Mutating an antibody Fv against a Methanoculleus Hsp20 protein

The target is an Hsp20/alpha crystallin family protein from Methanoculleus: MEPTVEIYTTDNDVTVAADLPGFEEHEIRLLFINGTLTIIAGESQVASIDLPPVDPDSMESRYRHGVLEVRFSRGRPIRID

The starting antibody Fv, numbered sequentially along each chain, is: VH: EVQLVESGGGLVQPGGSLRLSCAASGFTLSKYNIHWVRQAPGKGLEWVAYINTGNGNTYYADSVKGRFTISADTSKNTAYLQMNSLRAEDTAVYYCAREVRAIAGPAPEFDYWGQGTLVTVSS VL: DIQMTQSPSSLSASVGDRVTITCRASQSVSKYLAWYQQKPGKAPKLLIYSTSILQSGVPSRFSGSRSGTDFTLTISSLQPEDFATYYCQQLSGNNTFTFGQGTKVEIK

Computed backbone of the complex, before any changes:
């Protein structure tokens, strides 16, 4: 079974939405490492998504009845002048 | 760049106290779980404690429960380990480490570690 | 509480050898495990997360897998920079953690 994953971008946010039917919340693991969001359901990595620039500190998620939503604020690379 | 720098280690007598600091830079401390892990000379790694800096909840290994207190000052971007009633078996290098951002519970993946600070408990 | 039994405790190997290290959980409670590499005088370095996913910058000769309660770290062709001590870590209980005892990989 291939879960459906979609990415939505606005001026301020990046949102990842995933349909994970058949999984309880405790079976879902979300990791954000080096700009990549990894979604694990049960024993499987179901998505590995390189996001556009986001603030990693802003990651928030919601999971209800098989629908996962992960949201980040958009960020820009920090420049040092 | 993400950095963690431990300080406050030293020589202390049994029954004494010591406070370790873990200064964080390059990230917002309040968004991450922060762990202390120790390693006795010539021995393996032993997990000690962590704090969820977002909600303030703290958790300890049985070997230190009641004697050690982990805390954080988010205004200084610094975590602390207060060690009381120290024993010889507490002698170790103490590392602080940052847990990766994980949703739905804590994770065993610590992606950044400090250099460690040595605590020696000896008569 | 989950106990992590890591084996072997040490091994000697030559450059180019295939090396396998195993961590066994005493109970089938968590399926997620991290592997760390530590060189003398240095802090541990995260090598593999979520049982099998390589951390950025880790060479592809490293791999992780699980079979039941056995978690395996494999180095397909050992290189000189891989001589180190390796640790696994997993959740051991409600919000507590356990490292394996470590495996020292030494040059033959």

All structures here are computer models, and every effect on binding is predicted from them rather than measured.

What does heavy-chain Ala104→Pro do in CDR-H3, where the alanine only grazes target Glu25 and Ile28? The candidate is predicted to bind far more tightly than the starting design and becomes the parent sequence. The proline lightly touches target Ile28 and Arg29, and neighbouring heavy-chain Ile103 gains packing against target Glu60. Meanwhile, light-chain Lys31 loses its packing and salt bridge with target Glu43, and light-chain Tyr32 stops packing against target Ile40. Proline restricts the backbone, so it may hold the loop in a shape that suits the target.

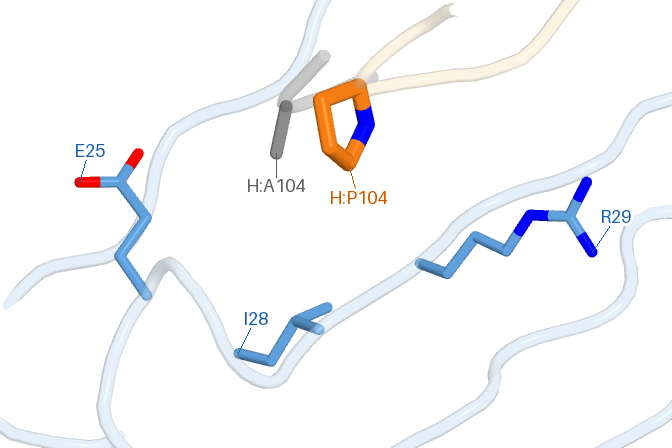
Heavy-chain Ala104→Pro, with the old side chain in gray, the new one in orange, and target Glu25, Ile28 and Arg29 in blue. Only one of the repeated predictions is pictured each time, with dashes for its possible hydrogen bonds; the discussion ignores those that don't recur across predictions.

How does light-chain Ile53→Val fare in CDR-L2, where the isoleucine rests against target Gln45? This candidate is predicted to bind more weakly, so the parent sequence stays. Valine hardly reaches Gln45, and although light-chain Tyr49 picks up target Thr38, heavy-chain Ile103 loses target Glu60. Being one carbon shorter probably leaves valine too small to pack well here.

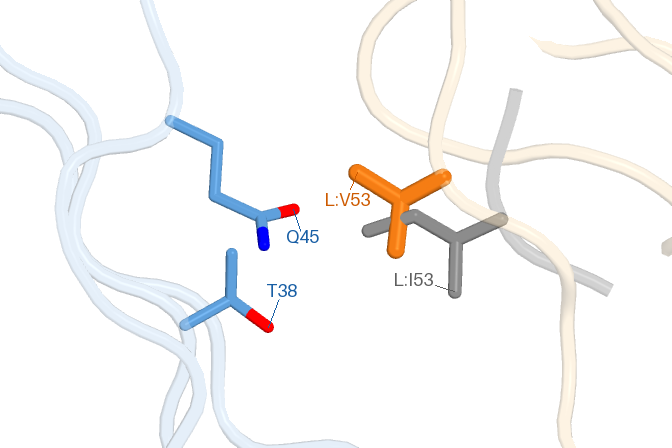
Light-chain Ile53→Val with target Thr38 and Gln45.

Light-chain Tyr32, in CDR-L1, lies against target Arg29. What follows from Tyr32→Arg? Predicted binding is far weaker, and the mutation is dropped. The model finds no reliable placement for this candidate, so its contacts are unknown. Repulsion between the new arginine and target Arg29 is a plausible cause.

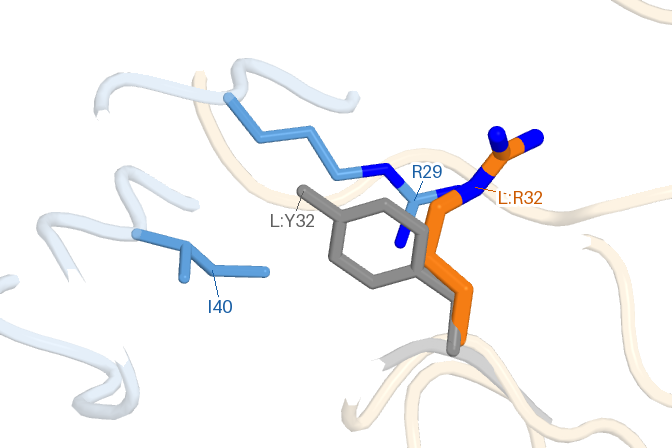
Light-chain Tyr32→Arg, overlaid on the pose of the parent sequence, with target Arg29 and Ile40.

What happens with heavy-chain Pro104→Ile, given that the proline only brushes target Ile28 and Arg29? The candidate is predicted to bind far more weakly, and proline is kept. There is no dependable bound arrangement to inspect. Since both the smaller alanine and the bulkier isoleucine do worse, proline's value probably lies in backbone shape more than in hydrophobic bulk.

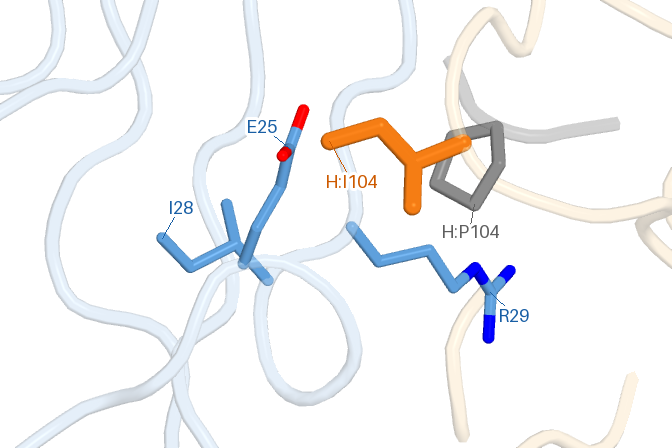
Heavy-chain Pro104→Ile with target Glu25, Ile28 and Arg29.

What if light-chain Tyr32→Ile replaces the ring that lies against target Arg29 with a branched aliphatic group? The result is predicted to bind more tightly and becomes the parent sequence. Isoleucine still packs against Arg29, and light-chain Lys31 recovers its packing and salt bridge with target Glu43. A compact, uncharged side chain may preserve the contact while letting its neighbour settle.

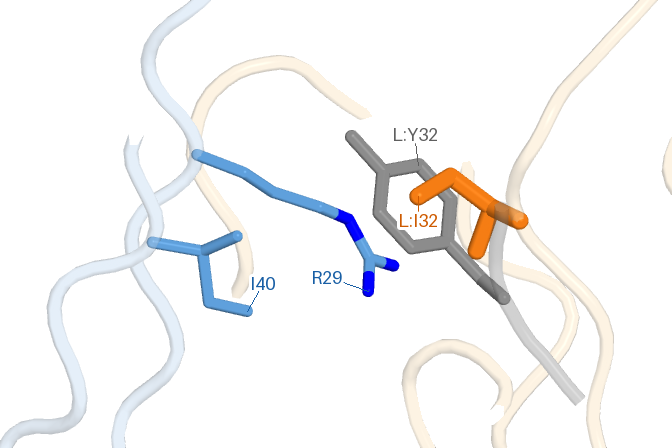
Light-chain Tyr32→Ile with target Arg29 and Ile40.

Light-chain Ser52, in CDR-L2, has no lasting contact with the target. Does Ser52→Arg change anything? The candidate is predicted to bind about as tightly as the parent sequence and is not adopted. The arginine forms a salt bridge with target Glu43, but the cost of desolvating and ordering a long charged side chain may cancel the benefit.

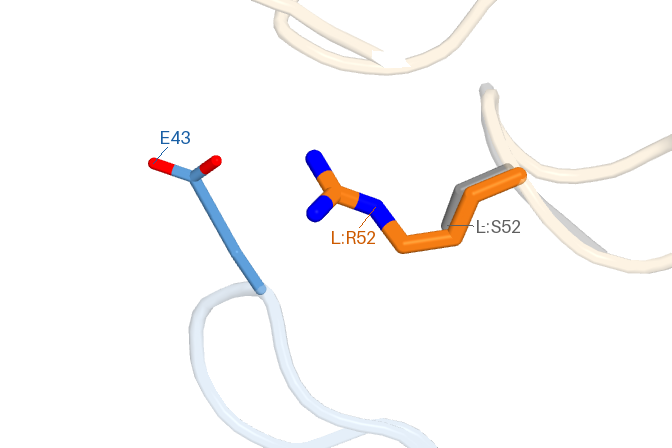
Light-chain Ser52→Arg with target Glu43.

What is the effect of heavy-chain Pro108→Leu in CDR-H3, where the proline makes only glancing contact with target Arg29? Much weaker binding is predicted, and the parent sequence stands. Leucine finds no stable target contact, and Arg29 loses both its salt bridge with heavy-chain Glu109 and its hydrogen bond with light-chain Ser50. New contacts do not compensate: the heavy-chain Pro106 backbone bonds to Arg29, while heavy-chain Arg101 and Glu109 pack against target Pro56 and Ile33, respectively. Pro108 likely shapes the loop so that Glu109 can meet Arg29.

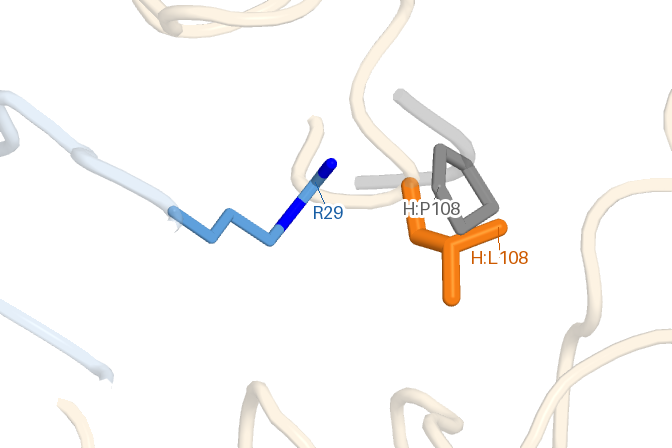
Heavy-chain Pro108→Leu with target Arg29.

Light-chain Ser50, in CDR-L2, hydrogen-bonds to target Arg29. How does Ser50→Ala compare? It is predicted to bind far more weakly, so serine stays. Alanine lacks the hydroxyl and merely skims target Leu31 and Ile40. Arg29 again bonds to the heavy-chain Pro106 backbone and loses its salt bridge with heavy-chain Glu109, suggesting that the serine helps position it for that pairing.

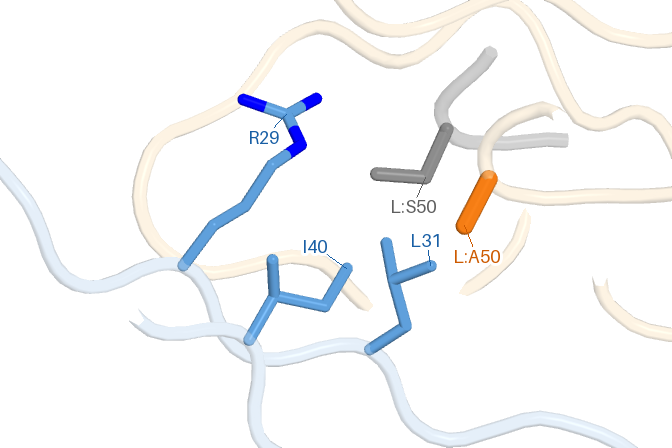
Light-chain Ser50→Ala with target Arg29, Leu31 and Ile40.

What comes of heavy-chain Glu109→Asp, at the CDR-H3 residue that forms the salt bridge with target Arg29? The candidate is predicted to bind much more weakly and is set aside. Its modelled placement is too uncertain to give contacts. Aspartate keeps the charge but is one methylene shorter, so reach probably matters.

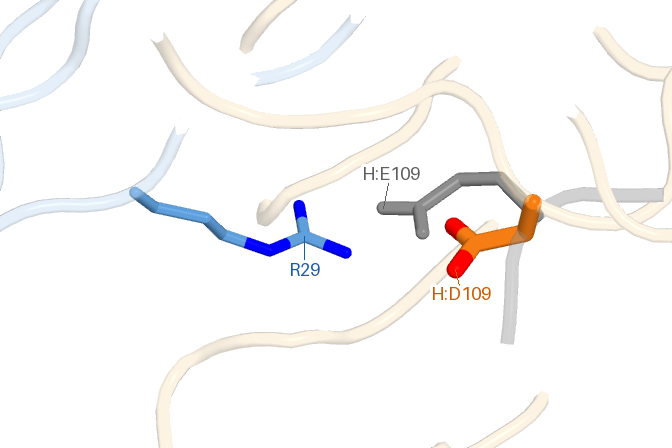
Heavy-chain Glu109→Asp, overlaid on the pose of the parent sequence, with target Arg29.

Light-chain Tyr49, a framework residue, sits against target Leu31 and Ile33. What does Tyr49→Arg do? Predicted binding weakens sharply, leaving the parent sequence unchanged. No trustworthy complex emerges, but a charged group is likely a poor match for these two hydrophobic side chains.

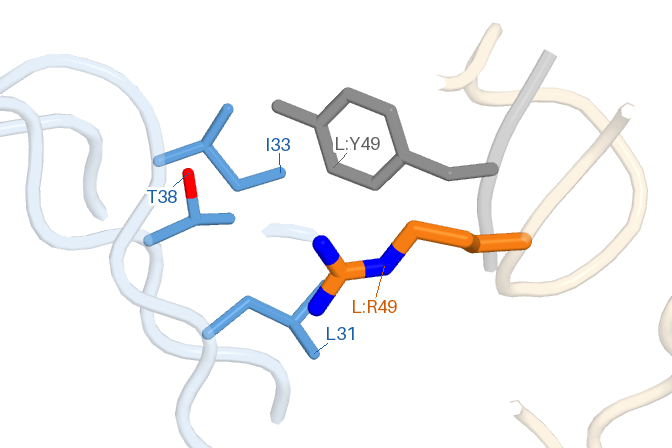
Light-chain Tyr49→Arg with target Leu31, Ile33 and Thr38.

How about heavy-chain Gly26→Gln in CDR-H1, where the glycine makes no consistent target contact? Predicted binding is essentially unchanged, and the mutation is not carried forward. The glutamine just grazes target Arg79, probably too peripheral a contact to matter.

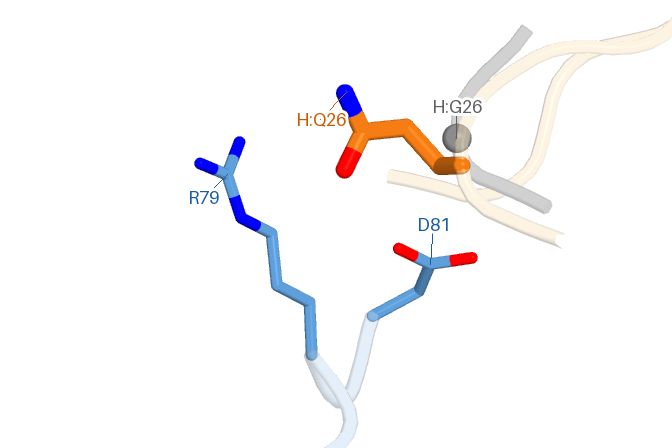
Heavy-chain Gly26→Gln with target Arg79 and Asp81.

What happens when light-chain Tyr49→Val replaces the ring resting on target Leu31 and Ile33? This candidate is predicted to bind more tightly and takes over as the parent sequence. Valine keeps the packing against Leu31 but not Ile33, so the contacts alone do not explain the gain. A small hydrophobic residue may fit here more easily than tyrosine or arginine.

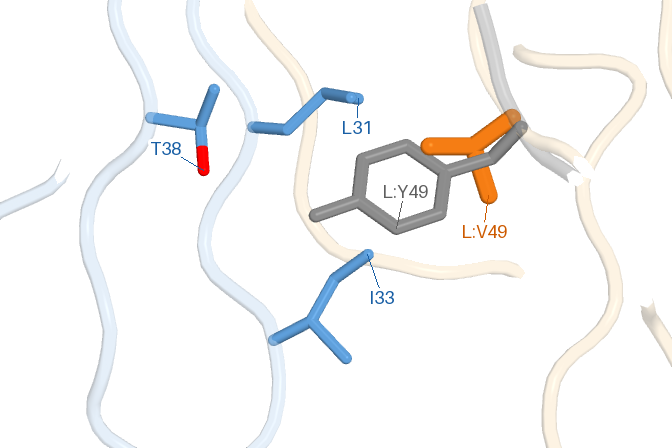
Light-chain Tyr49→Val with target Leu31, Ile33 and Thr38.

In this parent sequence, light-chain Ser52 lightly touches target Glu43. What does Ser52→Arg do now? Once again the candidate is predicted to bind about equally well, and serine remains. The salt bridge with Glu43 forms as before, perhaps adding little because light-chain Arg66 already pairs with that glutamate.

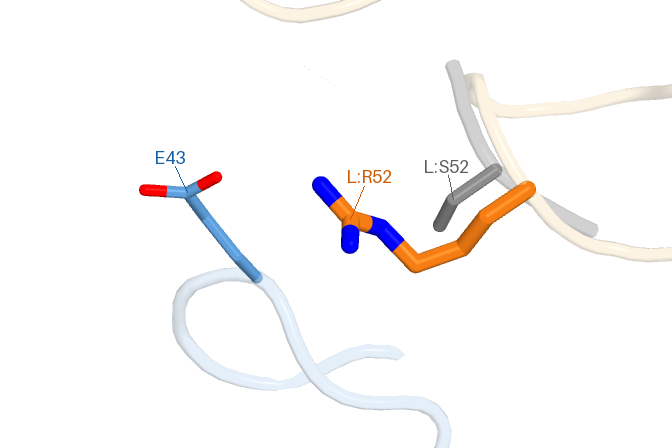
Light-chain Ser52→Arg beside target Glu43.

Light-chain Ile53 now packs against target Ile40 and Gln45. How does Ile53→Trp turn out? It is predicted to bind far more weakly, so isoleucine is retained. Tryptophan keeps the packing against Gln45 but not Ile40, and heavy-chain Pro104 loses the packing it has by now made against target Arg29. With valine also worse, this site seems to suit a side chain of isoleucine's size.

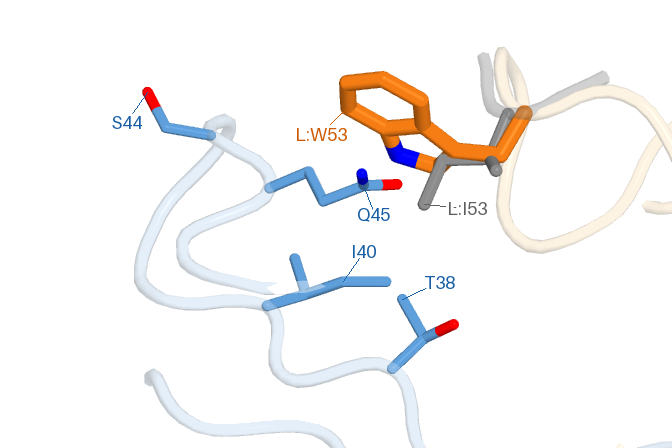
Light-chain Ile53→Trp with target Thr38, Ile40, Ser44 and Gln45.

Heavy-chain Arg101, in CDR-H3, shares a backbone hydrogen bond with target Phe32, packs against target Pro56 and bonds to its backbone, and forms a salt bridge with target Asp57. What results from Arg101→Pro? The candidate is predicted to bind about as tightly as the parent sequence, which is kept. Proline preserves the backbone bond and packs against Phe32, giving up the Pro56 and Asp57 contacts. The backbone bond may be what matters most, or new packing and rigidity may offset the losses.

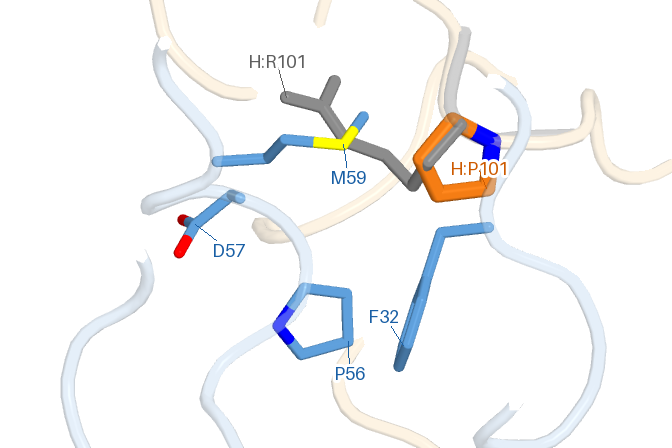
Heavy-chain Arg101→Pro with target Phe32, Pro56, Asp57 and Met59.

The best design overall carries heavy-chain Ala104→Pro with light-chain Tyr32→Ile and Tyr49→Val. It is predicted to bind far more tightly than the starting design, and its interface is modelled with confidence.

Its sequence is: VH: EVQLVESGGGLVQPGGSLRLSCAASGFTLSKYNIHWVRQAPGKGLEWVAYINTGNGNTYYADSVKGRFTISADTSKNTAYLQMNSLRAEDTAVYYCAREVRAIPGPAPEFDYWGQGTLVTVSS VL: DIQMTQSPSSLSASVGDRVTITCRASQSVSKILAWYQQKPGKAPKLLIVSTSILQSGVPSRFSGSRSGTDFTLTISSLQPEDFATYYCQQLSGNNTFTFGQGTKVEIK

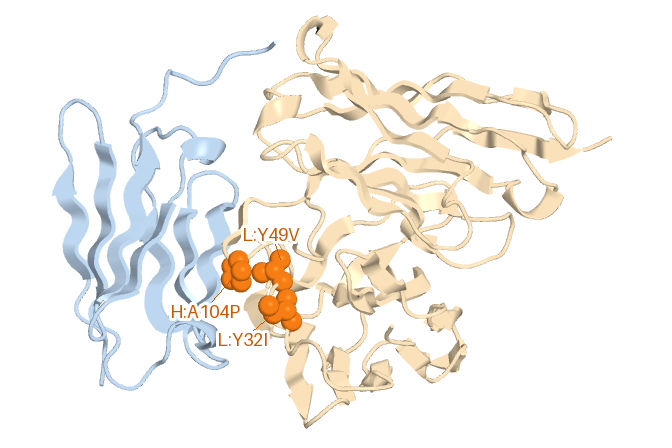
The final complex, with the target in pale blue, the binder in pale orange, and the side chains that differ from the start as orange spheres.

The predictions favor a binder organized around target Arg29 and its strand. That arginine is best met by a full-length glutamate at heavy-chain 109, a serine hydroxyl at light-chain 50, and uncharged packing from isoleucine at light-chain 32. The backbone at heavy-chain 101 and 103 pairs with target Phe32 and Leu30, with arginine or proline accepted at 101. Prolines are favored at heavy-chain 104 and 108, probably for loop shape.

Around this core, the models favor modestly sized hydrophobic residues: valine at light-chain 49 against target Leu31, and isoleucine at light-chain 53 against target Ile40 and Gln45. Heavy-chain Val100 and Ile103 also supply packing, though neither is varied. Extra contacts from light-chain 52 or heavy-chain 26 bring no clear predicted gain. The changes to avoid are arginine at light-chain 32 or 49, a smaller or much larger residue at light-chain 53, replacing proline at heavy-chain 104 or 108, and shortening or removing the polar groups that hold target Arg29.